Mutations in a minibinder designed against an anti-sigma-factor antagonist

A helical tryptophan, with a leucine and an arginine close by, marked the binding site on the target, an anti-sigma-factor antagonist from Sphaerotilaceae. All structures and binding effects described here were model predictions, and experiments might show something different.

Target sequence: MSHVFDLPGELTIFSAAETRTALLAWLGGLPAEPEQPIELDAGQVLDIDGAGVQLLCAFSALMSRQDRAWRLVSPGDTLIQRCRTAGLSAWIDRHAGPAGTEALS

Starting minibinder, 86 residues: SEEEKKEFVASLFSFLYEDVKEEEEEIAKDLVSVGAIVAYMEMQRETYEKIKKKYKDDPELLKVAEKKFKEFEKLMKELKEEVKKQ

Structure prediction before any mutation:
């Protein structure tokens, strides 16, 4: 199955519950020992609020407990700027920084 | 339905509360300045205001949401004071 999950265009309190359900179902379908790091594709994300950040933090914590590598890939300028103004510059850099993809080469 | 709504709201704020406390370093390491903590608290307050508007006619759900948001604020204020000492 694909190692990429497509985040929705809106990652907010109005979509967080549905997104969480879809993400957990998708994780349940992955092999126990994936050959590639999980990628959350943020290319379509145009809006994020505190519920969206909470969801991603919960996902990160789950991945740490399961010892699974993951990355946020393709974040657009809008998402990056929202993270900066919310005090999350270091957070977005850590999850979407130089490890965003090697496929860019 | 009432239980489903309460579980939804509790899940969102419980994620944050447990993640910061349980995972200690995932988001907290990235909140390394007073300014970052304050900005993050403001983002979460704005989200809480959206919850209050959406569920204004559901006082039981709003009571749960308020409790969880106050717990979040307490944790962030404690983190802010610790960062100030560094």
């Amino acid at each position: 199955m694909s190692h990429v999950f497509d985040l929705p265009g809106e990652l907010t309190i109005f979509s967080a519950a549905e997104t969480r359900t879809a993400l957990l179902a998708w994780l349940g379908g992955l092999p126990a020992e994936p050959e590639q790091p999980i990628e959350l594709d943020a290319g379509q994300v145009l809006d994020i609020d505190g519920a969206g950040v909470q969801l991603l933090c919960a996902f990160s914590a789950l991945m740490s407990r399961q010892d699974r590598a993951w990355r946020l890939v393709s974040p657009g300028d809008t998402l990056i700027q929202r993270c900066r103004t919310a005090g999350l510059s270091a957070w977005i850099d850590r999850h979407a920084g130089p490890a965003g993809t090697e496929a860019l080469s | 339905s009432e239980e489903e709504k309460k579980e939804f709201v509790a899940s969102l704020f419980s994620f944050l509360y447990e993640d910061v406390k349980e995972e200690e370093e995932e988001i907290a390491k990235d909140l390394v300045s007073v300014g970052a903590i304050v900005a993050y608290m403001e983002m979460q307050r704005e989200t809480y205001e959206k919850i209050k508007k959406k569920y204004k006619d559901d006082p039981e759900l709003l009571k749960v949401a308020e409790k969880k948001f106050k717990e979040f604020e307490k944790l962030m204020k404690e983190l802010k004071e610790e960062v100030k000492k560094q």

Initially, the binder's first helix and the following loop lay against target I13, A17, R20 and Q54. Its second helix met target A61, S64 and W91, and its third ran from target G87 past G50 to F14. Each mutant was built on the incumbent, the best design up to that point, and compared with it. All mutations were in the binder.

The L12I, D30E and L31D mutant came out behind in the prediction. In helix 1, I12 kept the contact with target A51, but in helix 2, E30 lost the aspartate's packing against target A90 and W91 and its salt bridge to R94. Loop residue 31 no longer grazed target G87 and L88, and the binder shifted. No single mutation could be blamed.

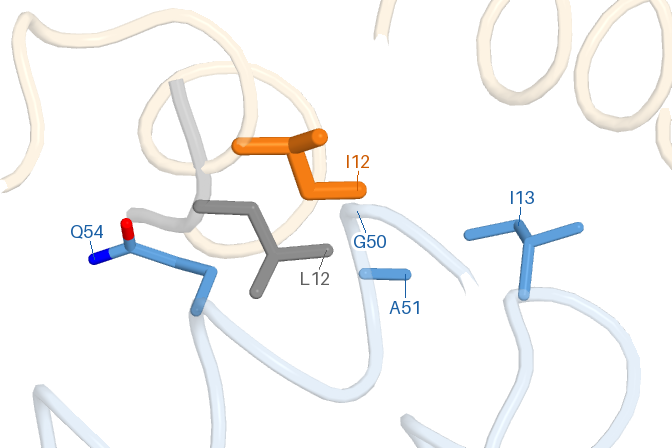
L12I near target I13, G50, A51 and Q54, with the old binder laid onto the new pose, the old side chain gray, the new one orange and target residues blue. These views use one predicted model apiece and draw its polar contacts as dashes; the discussion ignores those that don't recur across predictions.

F13V, I27Q and K50M together left predicted affinity about level and were not kept. Loop residue 13 lost a faint contact with target Q54. In helix 2, Q27 retained target C57 but not L88 or W91, while in helix 3, M50 rested against target D49 without the lysine's salt bridge. The pose moved, and the contacts did not explain why these losses were tolerated.

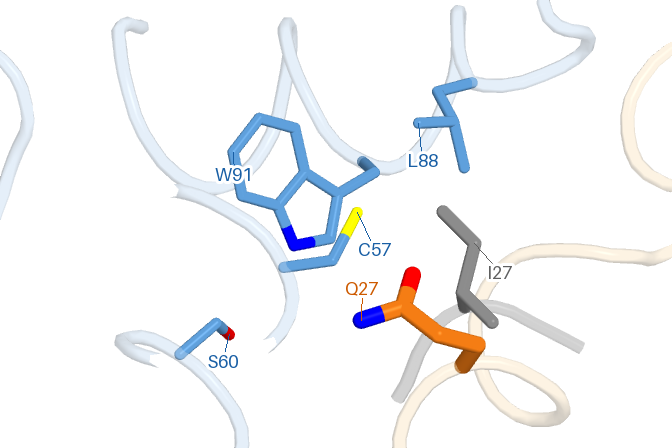
I27Q beside target C57, S60, L88 and W91.

With E24Y, predicted affinity increased, and this mutant became the incumbent. The helix 2 glutamate had made no lasting contact, and the tyrosine only brushed target Q54. The benefit may have been indirect: in the shifted pose, binder E22 formed a salt bridge with target R65, and binder E26 settled against target A61 and S64.

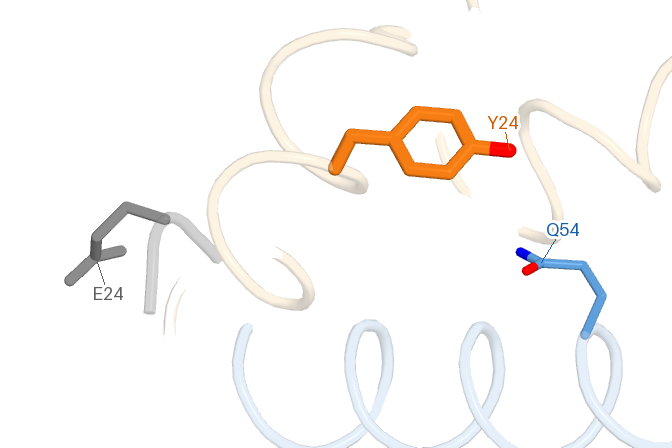
E24Y and target Q54, with the old binder superposed on the new pose.

The mutant carrying E7D, D30M and M43P was expected to be a weaker binder. Residue 7 in helix 1 stayed peripheral. M30 lay against target C57, S60, A61 and W91 but gave up the salt bridge to R94. In helix 3, P43 kept target A86 and lost G50 and V53. Proline also tends to disrupt helices, which may have contributed.

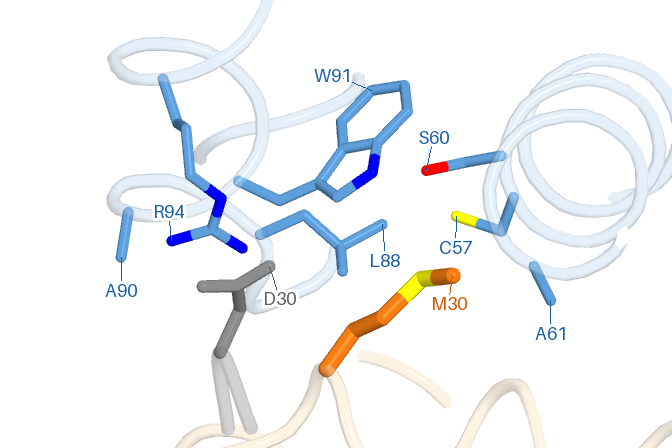
D30M among target C57, S60, A61, W91 and R94.

D30S alone caused a large decrease in predicted affinity. Serine still touched target A90 and W91, and replaced the salt bridge with hydrogen bonds to target R94 and the W91 backbone. The binder shifted, however, parting its F15 from target A58 and breaking the hydrogen bond from its Y40 to target Q54. These distant losses may have mattered more than the local exchange.

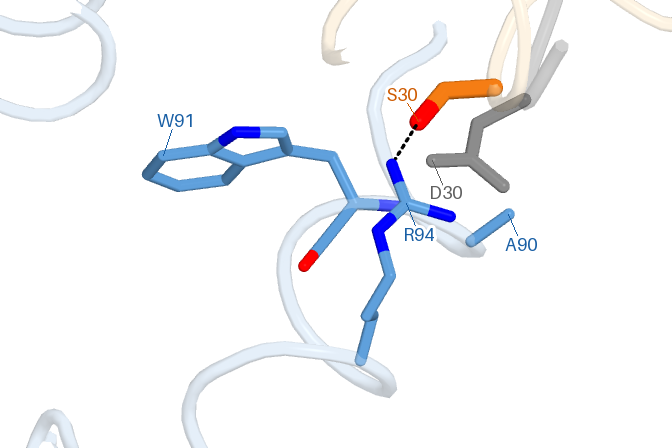
D30S with target A90, W91 and R94, the old binder overlaid on the new pose.

Combining E22R, A36M and K50A put the design far behind in the prediction. The mutations removed salt bridges from binder E22 to target R65 and from binder K50 to target D49, and enlarged a helix 3 alanine that had sat against target G87. Charge repulsion and crowding were plausible causes, but the mutant could not be placed reliably on the target.

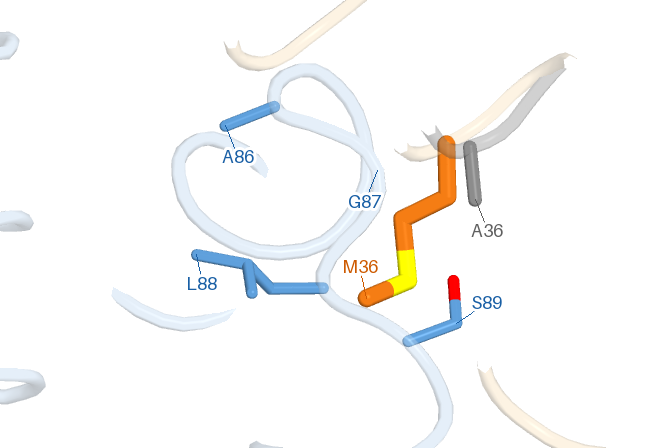
A36M near target A86, G87, L88 and S89, with the mutant laid onto the earlier design's pose.

The V32T, T47I and K54Y mutant came out ahead in the prediction and replaced the incumbent. Loop residue 32 had no stable contact before or after. In helix 3, I47 extended the threonine's contact with target A51 to G50 and Q54, and Y54 exchanged a hydrogen bond to the target I13 backbone for packing against target F14. Added nonpolar contact probably helped, although the mutations were not tested separately.

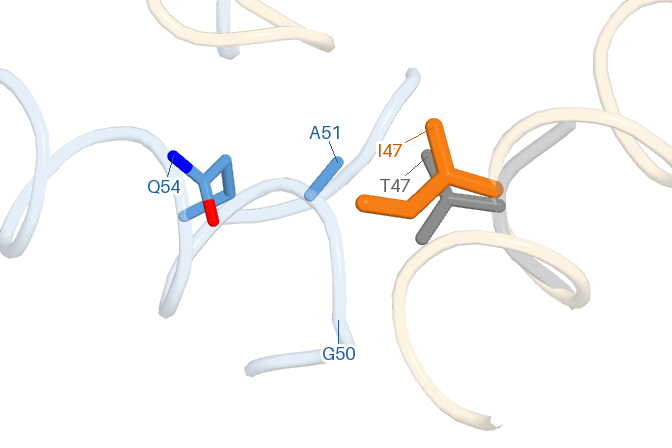
T47I beside target G50, A51 and Q54.

E26D, Y40F and Y54H together were expected to give a much weaker binder. D26 kept its contacts with target A61 and S64 and added a hydrogen bond to S60. In helix 3, F40 lacked the hydroxyl for hydrogen bonding to target Q54, and H54 lost hold of target F14, making these two the likelier causes.

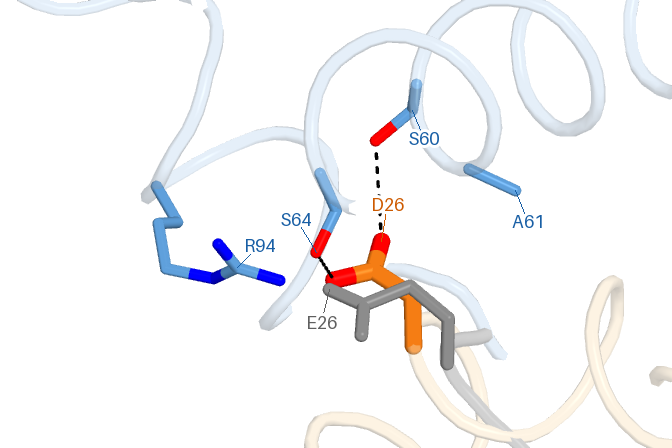
E26D with target S60, A61, S64 and R94.

Predicted affinity was essentially unchanged by A39R, Q44H and I47M, all in helix 3, so the incumbent stayed. R39 spread from target A86 onto T85 and G87. H44 preserved a hydrogen bond to target Q54, but neither it nor M47 packed against that glutamine as their predecessors had. Gains and losses may have cancelled.

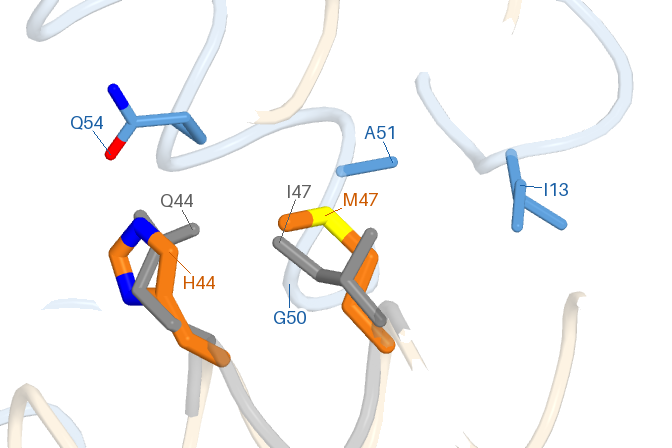
I47M and Q44H near target I13, G50, A51 and Q54.

With E26D, D30S and Y40F, predicted affinity decreased sharply. The shorter D26 left target A61 and S64 and only skimmed S60. S30 touched target W91 and hydrogen-bonded to R94 in place of the salt bridge, and F40 again lost the bond to target Q54. Their shares of the cost could not be separated here.

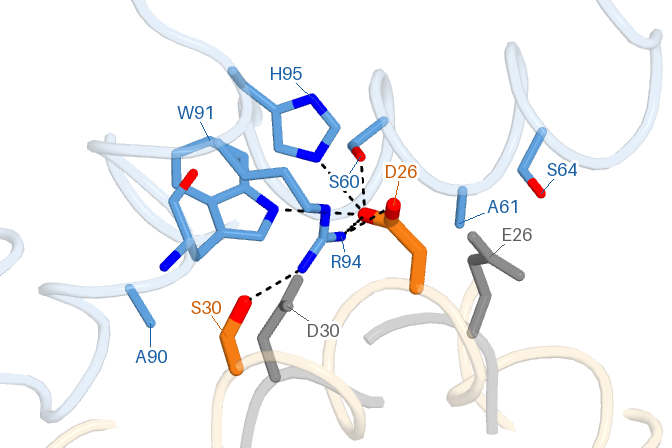
D30S and E26D near target S60, A61, S64, W91 and R94.

Y55L, in the loop after helix 3, came out behind in the prediction. The tyrosine had only grazed target I13, and leucine made no persistent contact. Elsewhere, binder S11 lost its packing against target R20, binder F15 its backbone hydrogen bond to R20, and binder L16 its contact with target L62. The tyrosine may therefore have helped position the first helix and its loop.

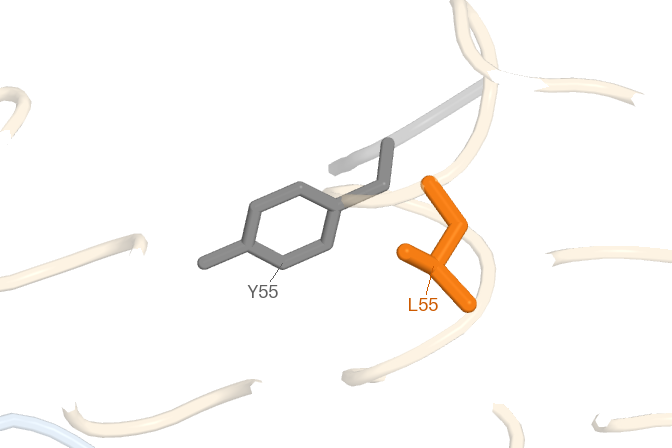
Y55L, with the old binder laid onto the new pose and no target residue near enough to draw.

D30S, tried alone on the incumbent that now carried V32T, T47I and K54Y, increased predicted affinity and was kept. Serine retained target W91, left A90 and replaced the R94 salt bridge with a hydrogen bond, which did not obviously explain a gain. Unlike the earlier single D30S mutant, this one held its pose and its other contacts, suggesting that the effect depended on the rest of the binder.

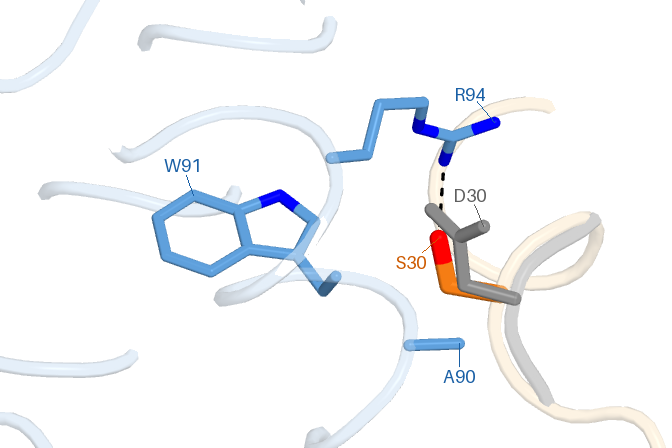
D30S beside target A90, W91 and R94.

The single mutant E26D was expected to bind more weakly. Glutamate had lain against target A61 and S64 and hydrogen-bonded to S64, whereas aspartate only bonded to target S60. Since the charge was the same, the extra reach of glutamate seemed to matter.

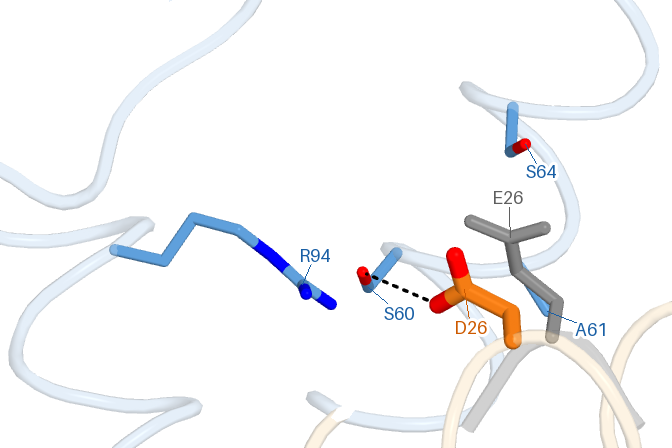
E26D near target S60, A61, S64 and R94.

Repeated with binder S30 in place, the combination of E26D, Y40F and Y54H fell far behind in the prediction. This time H54 stayed against target F14, but D26 traded target A61 and S64 for S60, and F40 lacked the bond to target Q54. Helix 1 also lost contacts with target I13, A17 and R20.

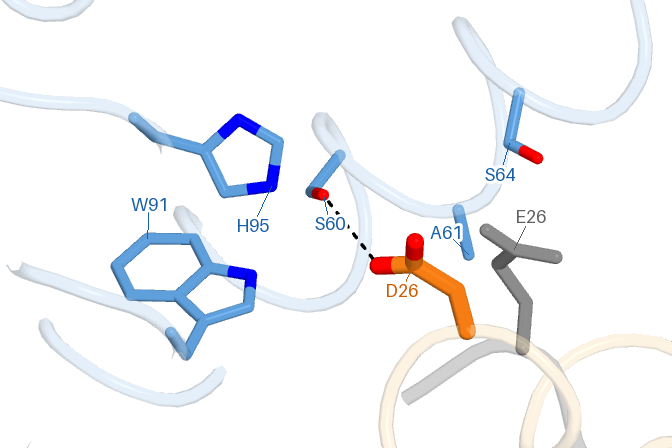
E26D among target S60, A61, S64, W91 and H95.

Y40F by itself greatly decreased predicted affinity. Phenylalanine preserved both the backbone hydrogen bond with target A86 and the packing against L88, losing only the hydrogen bond to target Q54. This pointed to the tyrosine hydroxyl as important, and its absence could explain much of the decline in the combinations containing Y40F.

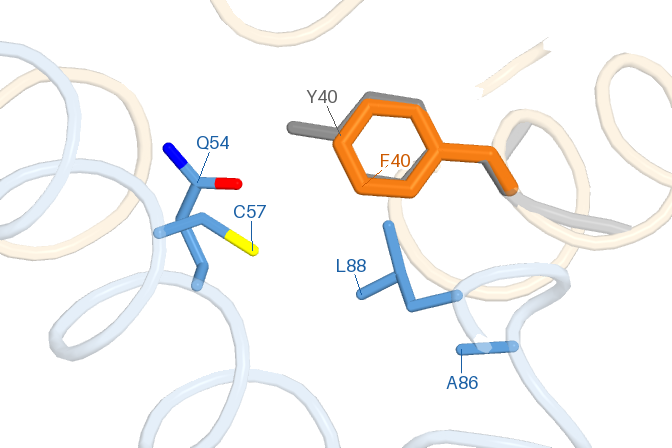
Y40F with target Q54, C57, A86 and L88.

A39G, Y54H and M76F gave what was expected to be a weaker binder. G39 reduced the alanine's packing against target A86 to glancing contact with T85, A86 and G87. H54 still met target F14, and residue 76 in helix 4 remained off the interface. Glycine may have loosened helix 3, though its effect was not isolated.

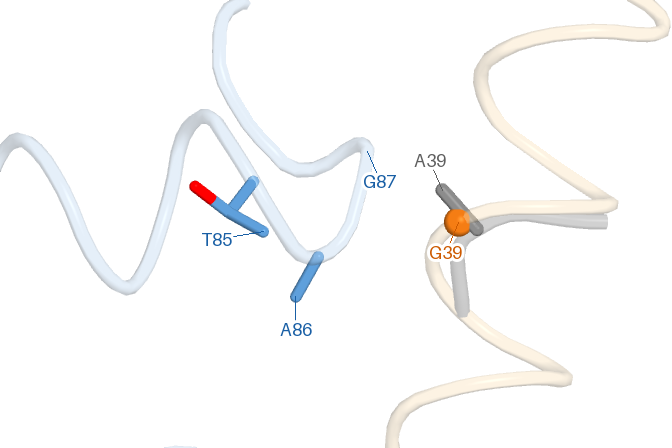
A39G beside target T85, A86 and G87.

The best design carried E24Y, D30S, V32T, T47I and K54Y. It came out far ahead of the starting design in the prediction, with a confidently modelled interface.

Final sequence: SEEEKKEFVASLFSFLYEDVKEEYEEIAKSLTSVGAIVAYMEMQREIYEKIKKYYKDDPELLKVAEKKFKEFEKLMKELKEEVKKQ

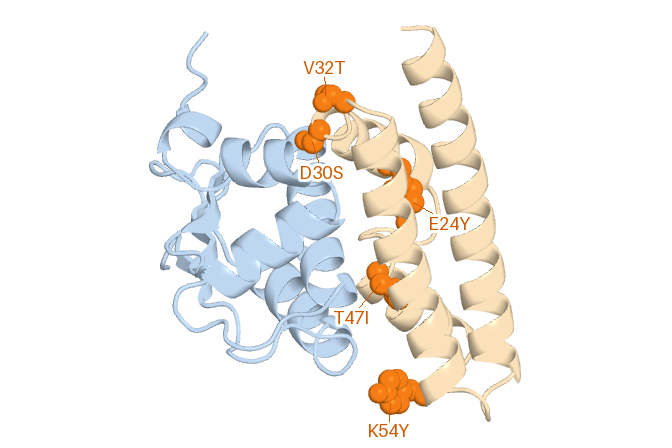
The final complex, with the target pale blue, the binder pale orange and the side chains that differ from the start as orange spheres.

Overall, the predictions favored a binder gathered around target Q54. The clearest preference was for tyrosine at binder position 40, with its hydroxyl bonded to target Q54, its ring on L88 and its backbone paired with A86. Nearby, the favored design placed nonpolar M43 and I47 over target G50 and its neighbors, a hydrogen-bonding side chain at 44, and an aromatic Y54 on target F14. Binder F15, never mutated, filled a largely hydrophobic patch including target L23, L24, F59 and L62.

On helix 2, the predictions preferred tyrosine at 24 and a glutamate at 26 long enough to lie along target A61 and S64. Position 30 fared best when it engaged both target W91 and R94, with serine ahead of aspartate only in the later background. The predictions argued against removing the binder's Y40 hydroxyl, shortening its E26 or replacing its Y55 with leucine. On the weaker evidence of combined mutations, they also disfavored proline or glycine in helix 3, and bulk at binder position 36 together with loss of the salt bridges to target R65 and D49.